# Shaping a nanobody interface against a putative pterin-4-alpha-carbinolamine dehydratase

The target, a putative pterin-4-alpha-carbinolamine dehydratase from Cellvibrionales: MASNLLNLDCNSDYSNSEKMDSETIATHLAQISGWKLVSSNNESRIVRTFSCQNFKKAIELASKIGAEADRQDHHPSILVEWGKCTVTWWTHALGGLHLNDFIMAKKSEKLALLDT

The starting binder, a nanobody (VHH): EVQLVESGGGLVQAGGSLGLSCSASGLDISFYSMGWYRQAPGKQREFVARINTVGYARYADTVKGRFTISRDNAKNTVYLQMNSLKPEDTAVYYCSSHNELRGSYWGQGTLVTVSS

Computed backbone of the complex, before any changes:
Amino acid sequence: MASNLLNLDCNSDYSNSEKMDSETIATHLAQISGWKLVSSNNESRIVRTFSCQNFKKAIELASKIGAEADRQDHHPSILVEWGKCTVTWWTHALGGLHLNDFIMAKKSEKLALLDT
Amino acid sequence: EVQLVESGGGLVQAGGSLGLSCSASGLDISFYSMGWYRQAPGKQREFVARINTVGYARYADTVKGRFTISRDNAKNTVYLQMNSLKPEDTAVYYCSSHNELRGSYWGQGTLVTVSS
Repeated sequence: MASNLLNLDCNSDYSNSEKMDSETIATHLAQISGWKLVSSNNESRIVRTFSCQNFKKAIELASKIGAEADRQDHHPSILVEWGKCTVTWWTHALGGLHLNDFIMAKKSEKLALLDT
Repeated sequence: EVQLVESGGGLVQAGGSLGLSCSASGLDISFYSMGWYRQAPGKQREFVARINTVGYARYADTVKGRFTISRDNAKNTVYLQMNSLKPEDTAVYYCSSHNELRGSYWGQGTLVTVSS
């Protein structure tokens, strides 16, 4: 299941989609590591802070995640601090979480691992 | 007010080629990720190709190597060149536009029929 997320591409056709319910979120959270479920403006989001060696490395990780976001046409918020890159995924069109968010979370993990 | 109008659909023999175009009015495609989706009778609409604002193109596995998406922002037009067509490519092809802040728009579709 976890390897399946890495092999998936995001789908921006939300015409027949609804935001995930709690059970579905829990199922997909089990497939990714170090992500927290949070709520902002009554919208579920998943967030992870990646530790980096310094500010330059945190910027580099953010850039790699940004490039993948452009390739997948699904974009996160990213906060860069000295030694930290905090990445938050959610689907604005749905006001919550979608499979795309978990796909991108898994891809973010891979990019962070390669960037160490 | 916003319109995406597909053209170029028709009947073509298997192995042949067909070029689709999508003319936009009421929006400037330079701010949008542009795409093509298709829907065969009795099936869900599926992703075919997308080209984002920086020119990165992505394709469904079933069309890679055979289809090419391109955009001409000056003409406010997106193209789909379809080569080596197969009967399973028969579908109504829809042009789409997507921007996370401005939303999504869809064309009415153009029918492509590939005969064996």

The site spans the target's loop residues D9 to S15 and D73 to H75, together with D70, R71, Q72 and H92 in helices. Numbering runs sequentially along each chain, without an antibody scheme. All structures and binding outcomes here are computed predictions, with no measured affinities behind them.

Every substitution is in the binder. Each mutant is compared with the parent, meaning the best design so far.

## The CDRs around target R71, D73 and H92

Problem: Y56F removes the hydroxyl from a CDR2 tyrosine that rests against target R71. Which word fits the mutant's predicted binding, stronger or weaker?

Solution: Neither; it is about equal, and the parent stays. F56 makes no lasting contact, which suggests that neither the hydroxyl nor the packing against target R71 contributes much.

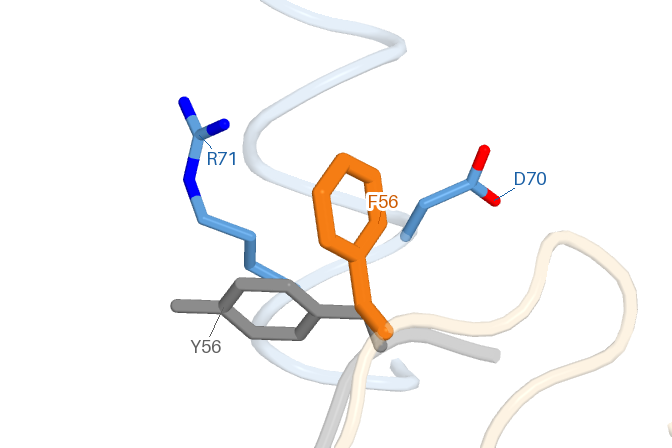
Y56F beside target D70 and R71, with the old side chain gray, the new one orange and target residues blue. These views use one predicted model apiece and draw its polar contacts as dashes; the description keeps to bonds found in a majority of the models.

Problem: S33W replaces a CDR1 serine that hydrogen-bonds to target D73. Is the mutant's predicted binding better, worse or a tie?

Solution: Worse. No reliable binding pose emerges. Tryptophan is probably too bulky for a spot where serine sits directly against the target's carboxylate.

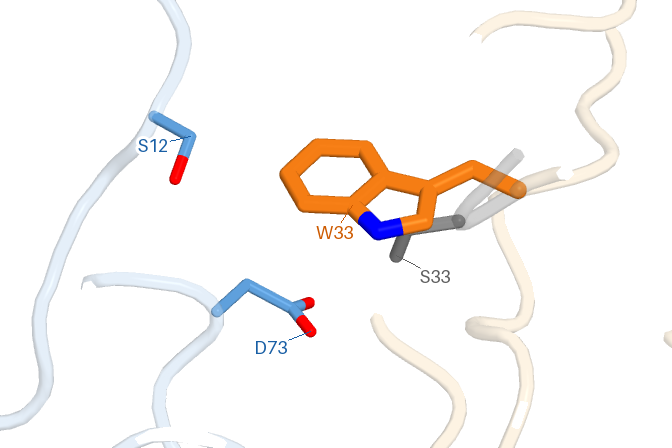
S33W with target S12 and D73.

Problem: L101Y puts an aromatic ring at a CDR3 position with no persistent target contact. Can you tell whether predicted binding gets worse or better?

Solution: Most likely neither, so L101 stays. Y101 lies against target H92. Binder E100 gains contacts with target T91 and H92, and binder N52 bonds to the backbone of target R71. However, binder S33 loses target D73, E100 loses the target H75 backbone, and framework W106 leaves target D13. The gains and losses appear to cancel.

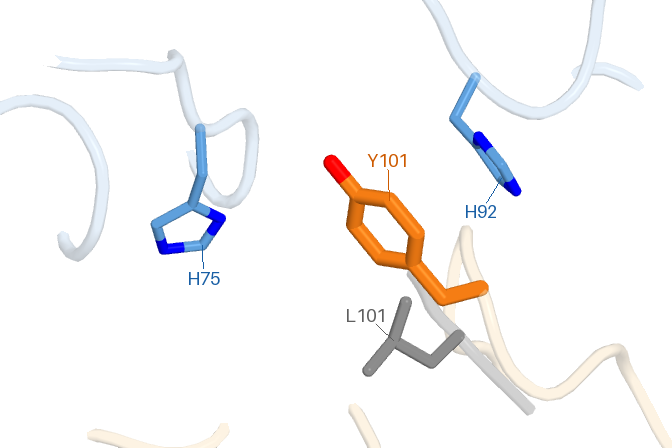
L101Y with target H75 and H92.

Problem: N52K replaces a CDR2 asparagine that hydrogen-bonds to the backbone of target D70. Might the mutant be expected to bind more poorly?

Solution: Yes, poorer binding is expected, and its placement on the target is uncertain. Nearby aspartates might seem to invite lysine, but its long side chain may fit badly and bring positive charge close to target R71.

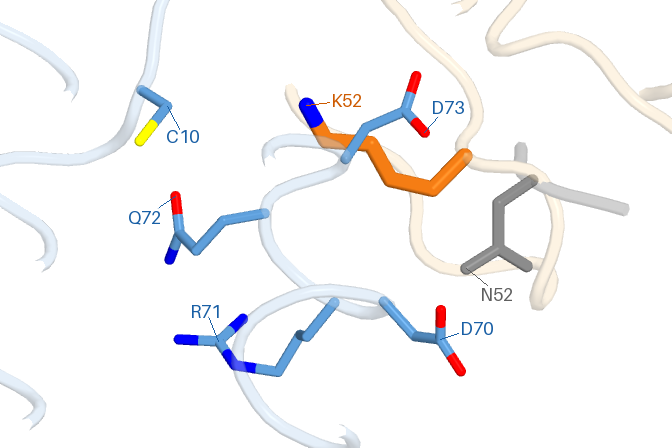
N52K with target C10 and D70 to D73.

Problem: Y56R swaps the tyrosine lying against target R71 for arginine. Would you predict a stronger or weaker binder?

Solution: Weaker, with no dependable pose. Since phenylalanine is tolerated here, the likely trouble is repulsion between the new arginine and target R71.

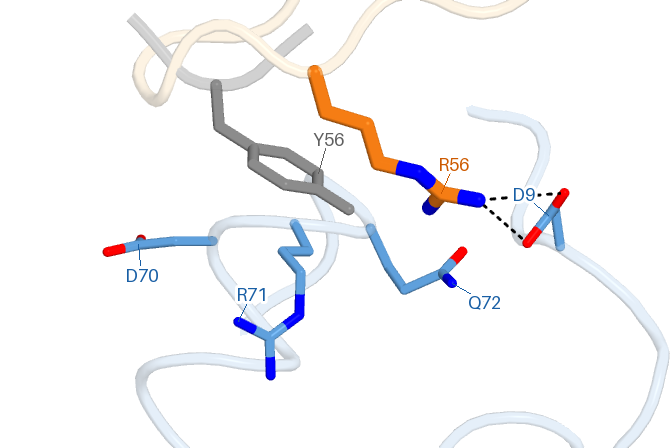
Y56R with target D9 and D70 to Q72.

Problem: S33Q offers a longer polar side chain in place of the serine bonded to target D73. Should you expect binding to stay intact or change?

Solution: The prediction is a change for the worse, without a well-defined complex. Glutamine can donate hydrogen bonds, yet it fares poorly just as tryptophan does, which points to limited room at position 33.

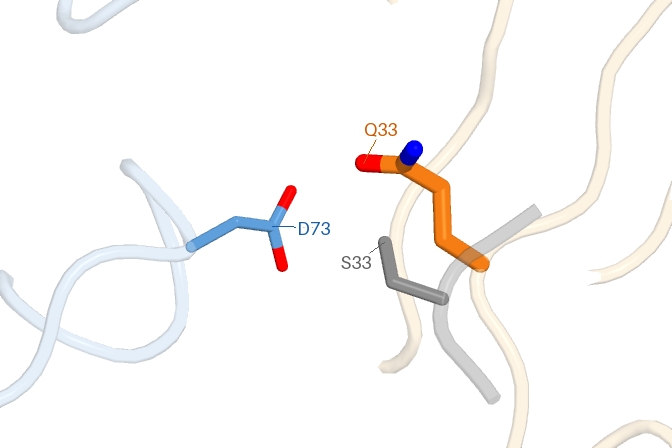
S33Q with target D73.

## CDR2 between the target loops

Problem: R58L replaces a CDR2 arginine that packs and forms a salt bridge with target D9, and hydrogen-bonds to the target C10 backbone. Pick the word for its predicted binding: stronger or weaker?

Solution: Stronger, and this mutant becomes the parent. L58 keeps only the packing against target D9, while binder R50 gains packing against target Q72. Exposed salt bridges often yield little because water competes for both charges. Removing a neighboring positive charge may also help R50 settle.

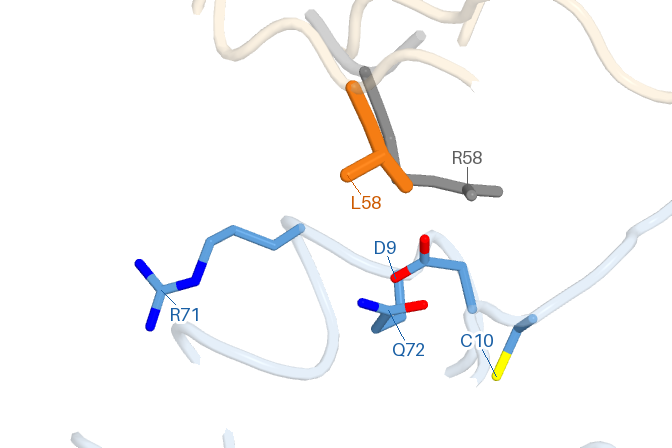
R58L with target D9, C10, R71 and Q72.

Problem: In this parent, CDR2 residue R50 hydrogen-bonds to the backbones of target C10 and Q72 and lies against target Q72 and D73. How would you tag the predicted binding of R50K: better, worse or tie?

Solution: Worse. K50 keeps the backbone bonds but loses the packing. Binder L58 shifts from target D9 to Q72, and framework Y37 gains a hydrogen bond to target N11. Positive charge alone seems insufficient; arginine's broad, flat guanidinium group probably fills this space better.

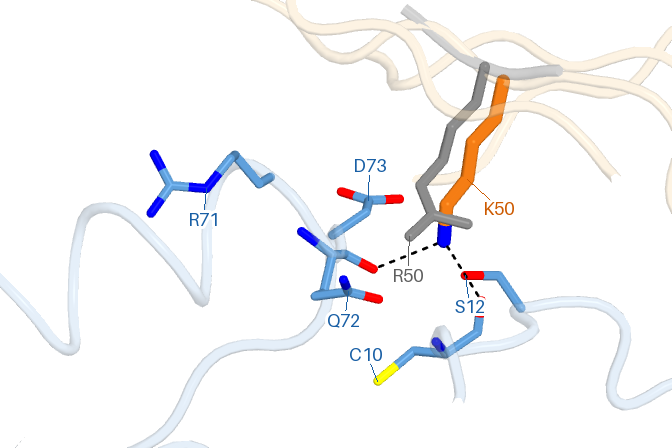
R50K with target C10, S12 and R71 to D73.

Problem: R50F puts a flat, nonpolar ring in place of the arginine linking target C10, Q72 and D73. Does predicted binding get worse or better?

Solution: Much worse, most likely, and no credible pose is found. Phenylalanine cannot donate hydrogen bonds to the backbone carbonyls or complement the charge of target D73, so flatness alone appears inadequate too.

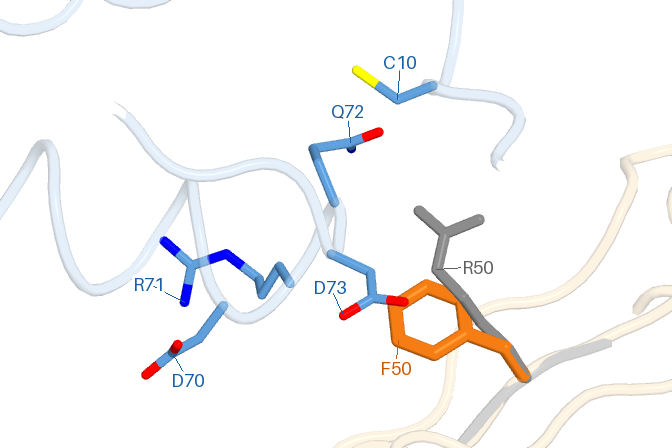
R50F laid onto the parent's pose, with target C10 and D70 to D73.

Problem: V54T adds polarity at a CDR2 position that has no regular contact with the target. Might poorer binding be expected?

Solution: No; it is predicted to bind better and becomes the parent. T54 also stays clear of the target, although binder S33 now packs against target D73. The contacts do not explain the gain well, and an indirect effect on the loop is only a possibility.

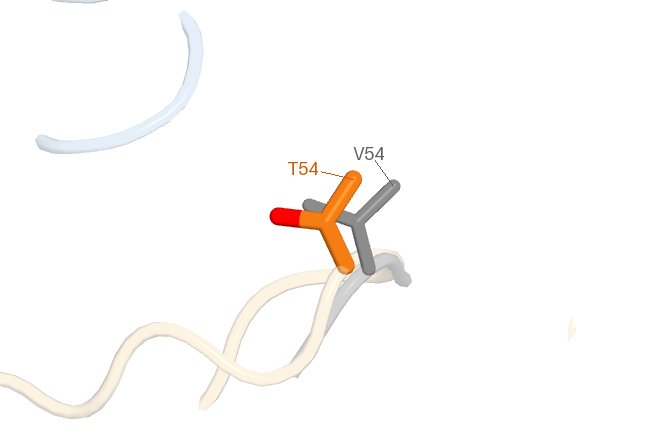
V54T, with no target residue close enough to be drawn.

## CDR3 and CDR2 around target D73 and H75

Problem: E100D shortens the CDR3 glutamate that hydrogen-bonds to the target H75 backbone. Would you call the modelled result a stronger or weaker binder?

Solution: Stronger, so D100 is carried forward. It keeps the backbone bond and adds packing against target H92, while binder H98 gains a hydrogen bond to target D73. The shorter, less flexible side chain may draw CDR3 closer to the target.

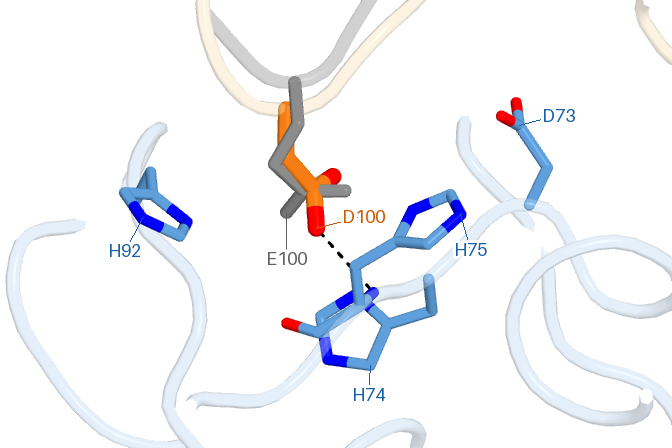
E100D with target D73 to H75 and H92.

Problem: D100N neutralizes the aspartate that holds the target H75 backbone and touches target H92. Should you expect binding to stay intact or change?

Solution: It is predicted to change greatly, for the worse. N100 bonds to the side chain of target H75 instead of its backbone and leaves target H92. Binder H98 also loses its bond to target D73. Because the two residues are nearly the same size, the carboxylate, a strong hydrogen-bond acceptor, is probably what matters.

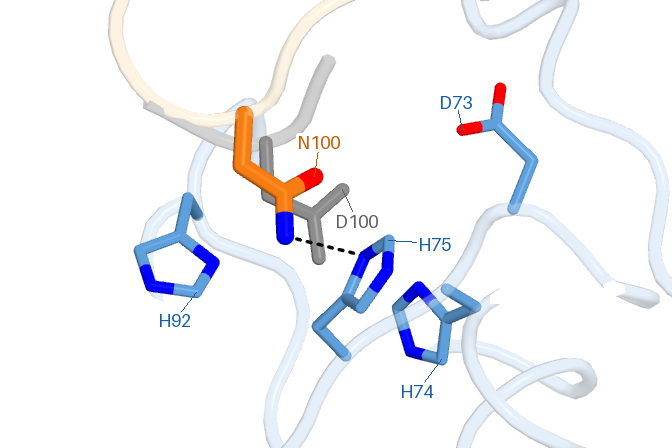
D100N with target D73 to H75 and H92.

Problem: R50L replaces the arginine that bonds to the target C10 and Q72 backbones, now also bonds to the Q72 side chain, and packs against target Q72 and D73. Is stronger or weaker the word for its predicted binding?

Solution: Far weaker, with no trustworthy pose. Leucine, like phenylalanine, presumably leaves these polar groups without a partner.

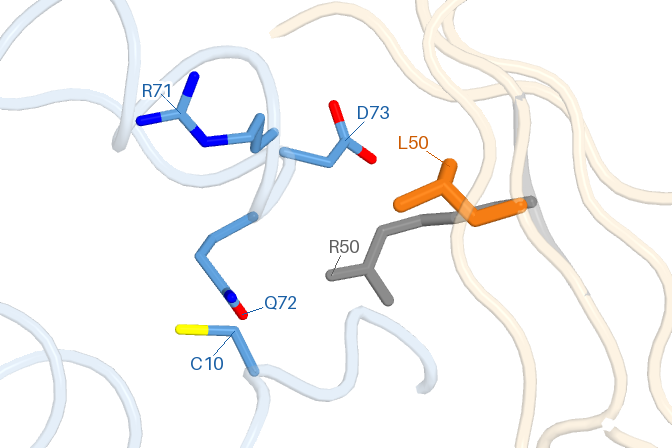
R50L laid onto the parent's pose, with target C10 and R71 to D73.

Problem: D100Y puts a large aromatic side chain where aspartate meets the target H75 backbone and target H92. Is the prediction better, worse or a tie?

Solution: Much worse. Y100 still touches target H92, but the backbone bond disappears, as does the bond from binder H98 to target D73. Packing against the histidine apparently cannot replace the carboxylate's hydrogen bonding.

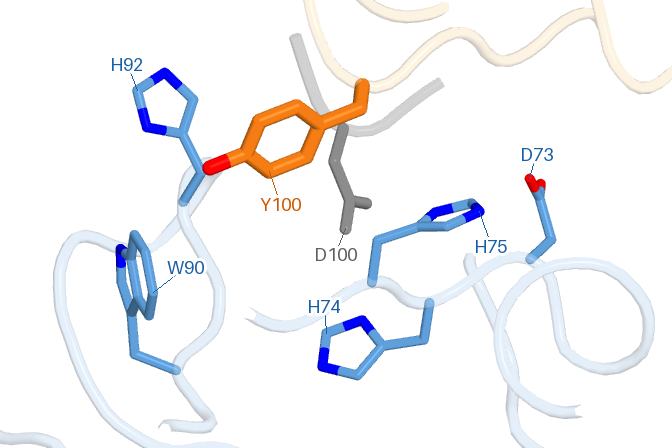
D100Y with target D73 to H75, W90 and H92.

## The CDR face along target R71 to H75

Problem: In the parent, S33 bonds to and packs against target D73, N52 bonds to the target D70 backbone, and CDR2 residue A57 has no stable contact. Can you tell whether S33A/N52T/A57I makes predicted binding worse or better?

Solution: Better, most likely, and all three substitutions enter the parent. A33 keeps the packing without the hydrogen bond, T52 only grazes target D70 and R71, and I57 has no lasting contact. Binder R50 loses its packing against target Q72. These contacts do not account for the gain, and no single substitution can be credited. The result does suggest that the hydrogen bonds at 33 and 52 are dispensable.

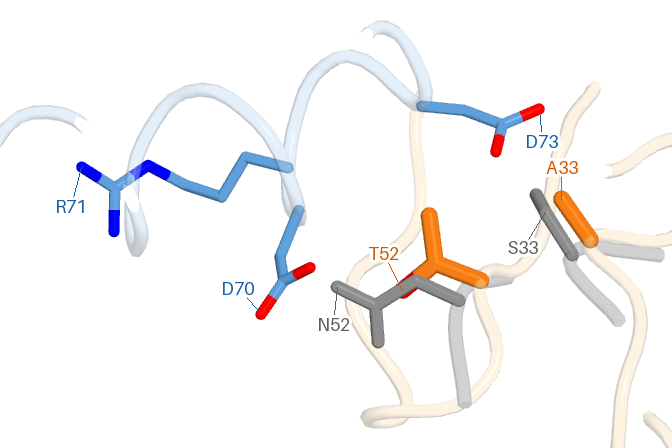
S33A and N52T with target D70, R71 and D73.

Problem: H98Q replaces the CDR3 histidine that rests on target S12 and hydrogen-bonds to target D73. Might this mutant be expected to bind more poorly?

Solution: Yes, far poorer binding is expected. Q98 still touches target S12 but loses the bond to D73. The rigid imidazole ring probably aims its donor more precisely than glutamine can, which may matter more now that A33 offers no such bond.

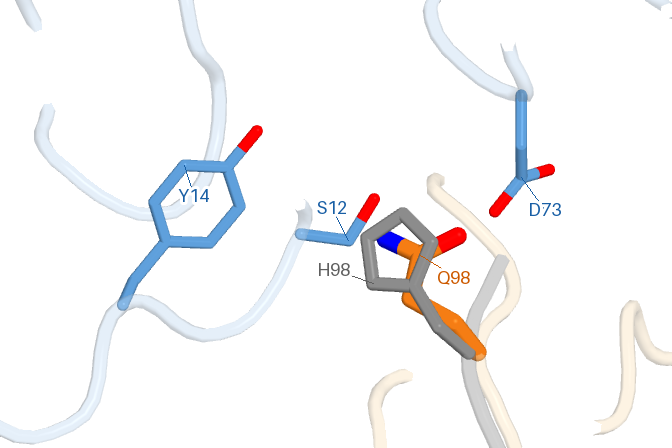
H98Q with target S12, Y14 and D73.

Problem: L58H replaces the leucine packed against target D9 with a polar ring. Would you predict a stronger or weaker binder?

Solution: Weaker. H58 turns to target R71, packing against it and bonding to its backbone. Meanwhile, binder R50 loses its bond to the target Q72 backbone and its packing against target D73. The new contacts seem to come at the expense of more valuable ones.

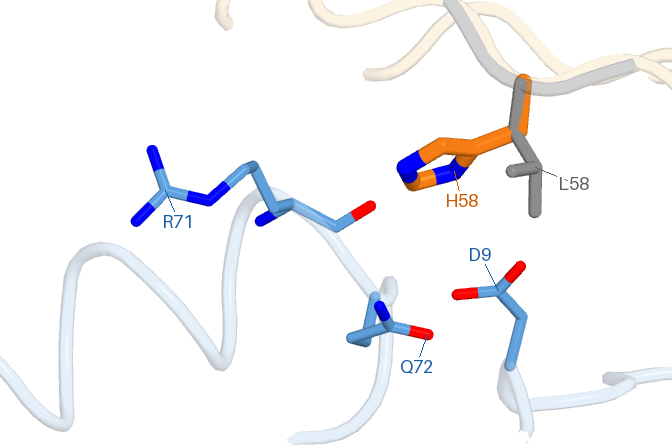
L58H with target D9, R71 and Q72.

Problem: R50V/L58K/D100L replaces the arginine holding target C10, Q72 and D73, the leucine on target D9, and the aspartate bonded to the target H75 backbone. Should you expect binding to stay intact or change?

Solution: Expect a large change for the worse, with no convincing pose. The effects cannot be separated, although removing both R50 and D100 is a plausible cause given the single mutants at those positions.

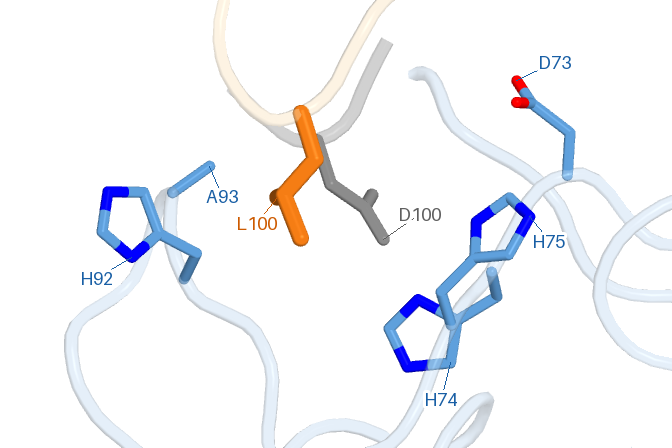
D100L laid onto the parent's pose, with target D73 to H75, H92 and A93.

Problem: In the parent, T52 brushes target D70 and R71, Y56 rests against target R71, and D100 bonds to the target H75 backbone. Which word suits the predicted binding of T52V/Y56T/D100N, stronger or weaker?

Solution: Far weaker. V52 packs against target D70 and T56 against target R71, but N100 has no consistent contact. Binder Y37 trades packing on target D13 for a bond to the target S12 backbone, and R50 gains a bond to the target R71 backbone. Binder A33 and H98 lose their packing against target D73 and S12, respectively. D100N is very damaging alone in an earlier parent and could explain the drop, leaving the other two substitutions unresolved.

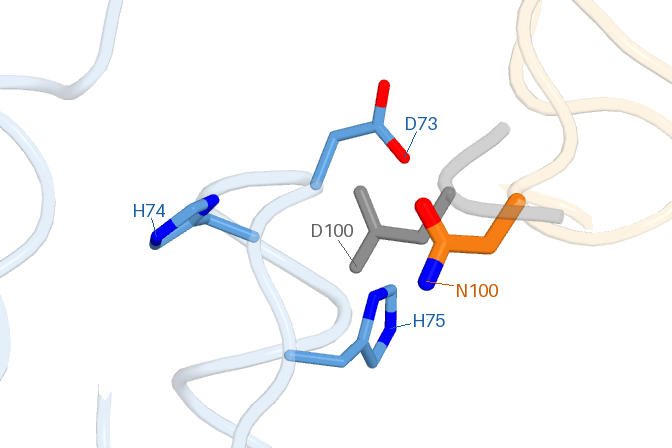
D100N with target D73 to H75.

## The whole interface

The best design carries S33A/N52T/V54T/A57I/R58L/E100D. It is predicted to bind far better than the starting nanobody, with moderate confidence in the modelled interface.

Its sequence: EVQLVESGGGLVQAGGSLGLSCSASGLDISFYAMGWYRQAPGKQREFVARITTTGYILYADTVKGRFTISRDNAKNTVYLQMNSLKPEDTAVYYCSSHNDLRGSYWGQGTLVTVSS

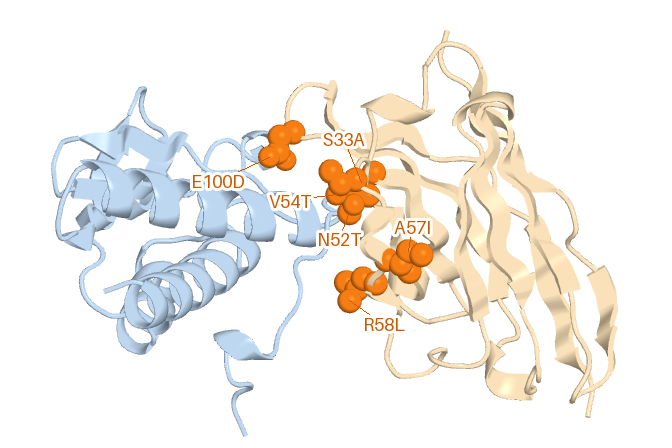
The final complex, with the target pale blue, the binder pale orange and side chains that differ from the start as orange spheres.

## What this target wants

The predictions favor precisely placed polar groups at binder positions 50, 98 and 100. Arginine at 50 links the target C10 and Q72 backbones and lies against target D73. Histidine at 98 rests on target S12 and bonds to target D73. Aspartate at 100 holds the target H75 backbone.

Around these, the predictions favor a small residue at 33, leucine at 58 and an uncharged side chain at 56, where tyrosine and phenylalanine perform alike. T54 helps for unclear reasons, while T52 and I57 are supported only in combination with A33. In the framework, Y37 and W106 pack against target D13, and R45 forms a salt bridge with it and bonds to target S15. These framework positions are never substituted, so their importance is untested.

The predictions argue against bulk at 33, lysine at 52, arginine at 56, histidine at 58, nonpolar residues at 50 and neutral ones at 100. Even conservative swaps such as R50K, H98Q and D100N are predicted to weaken binding, and a new contact is unlikely to help if it displaces one of these central interactions.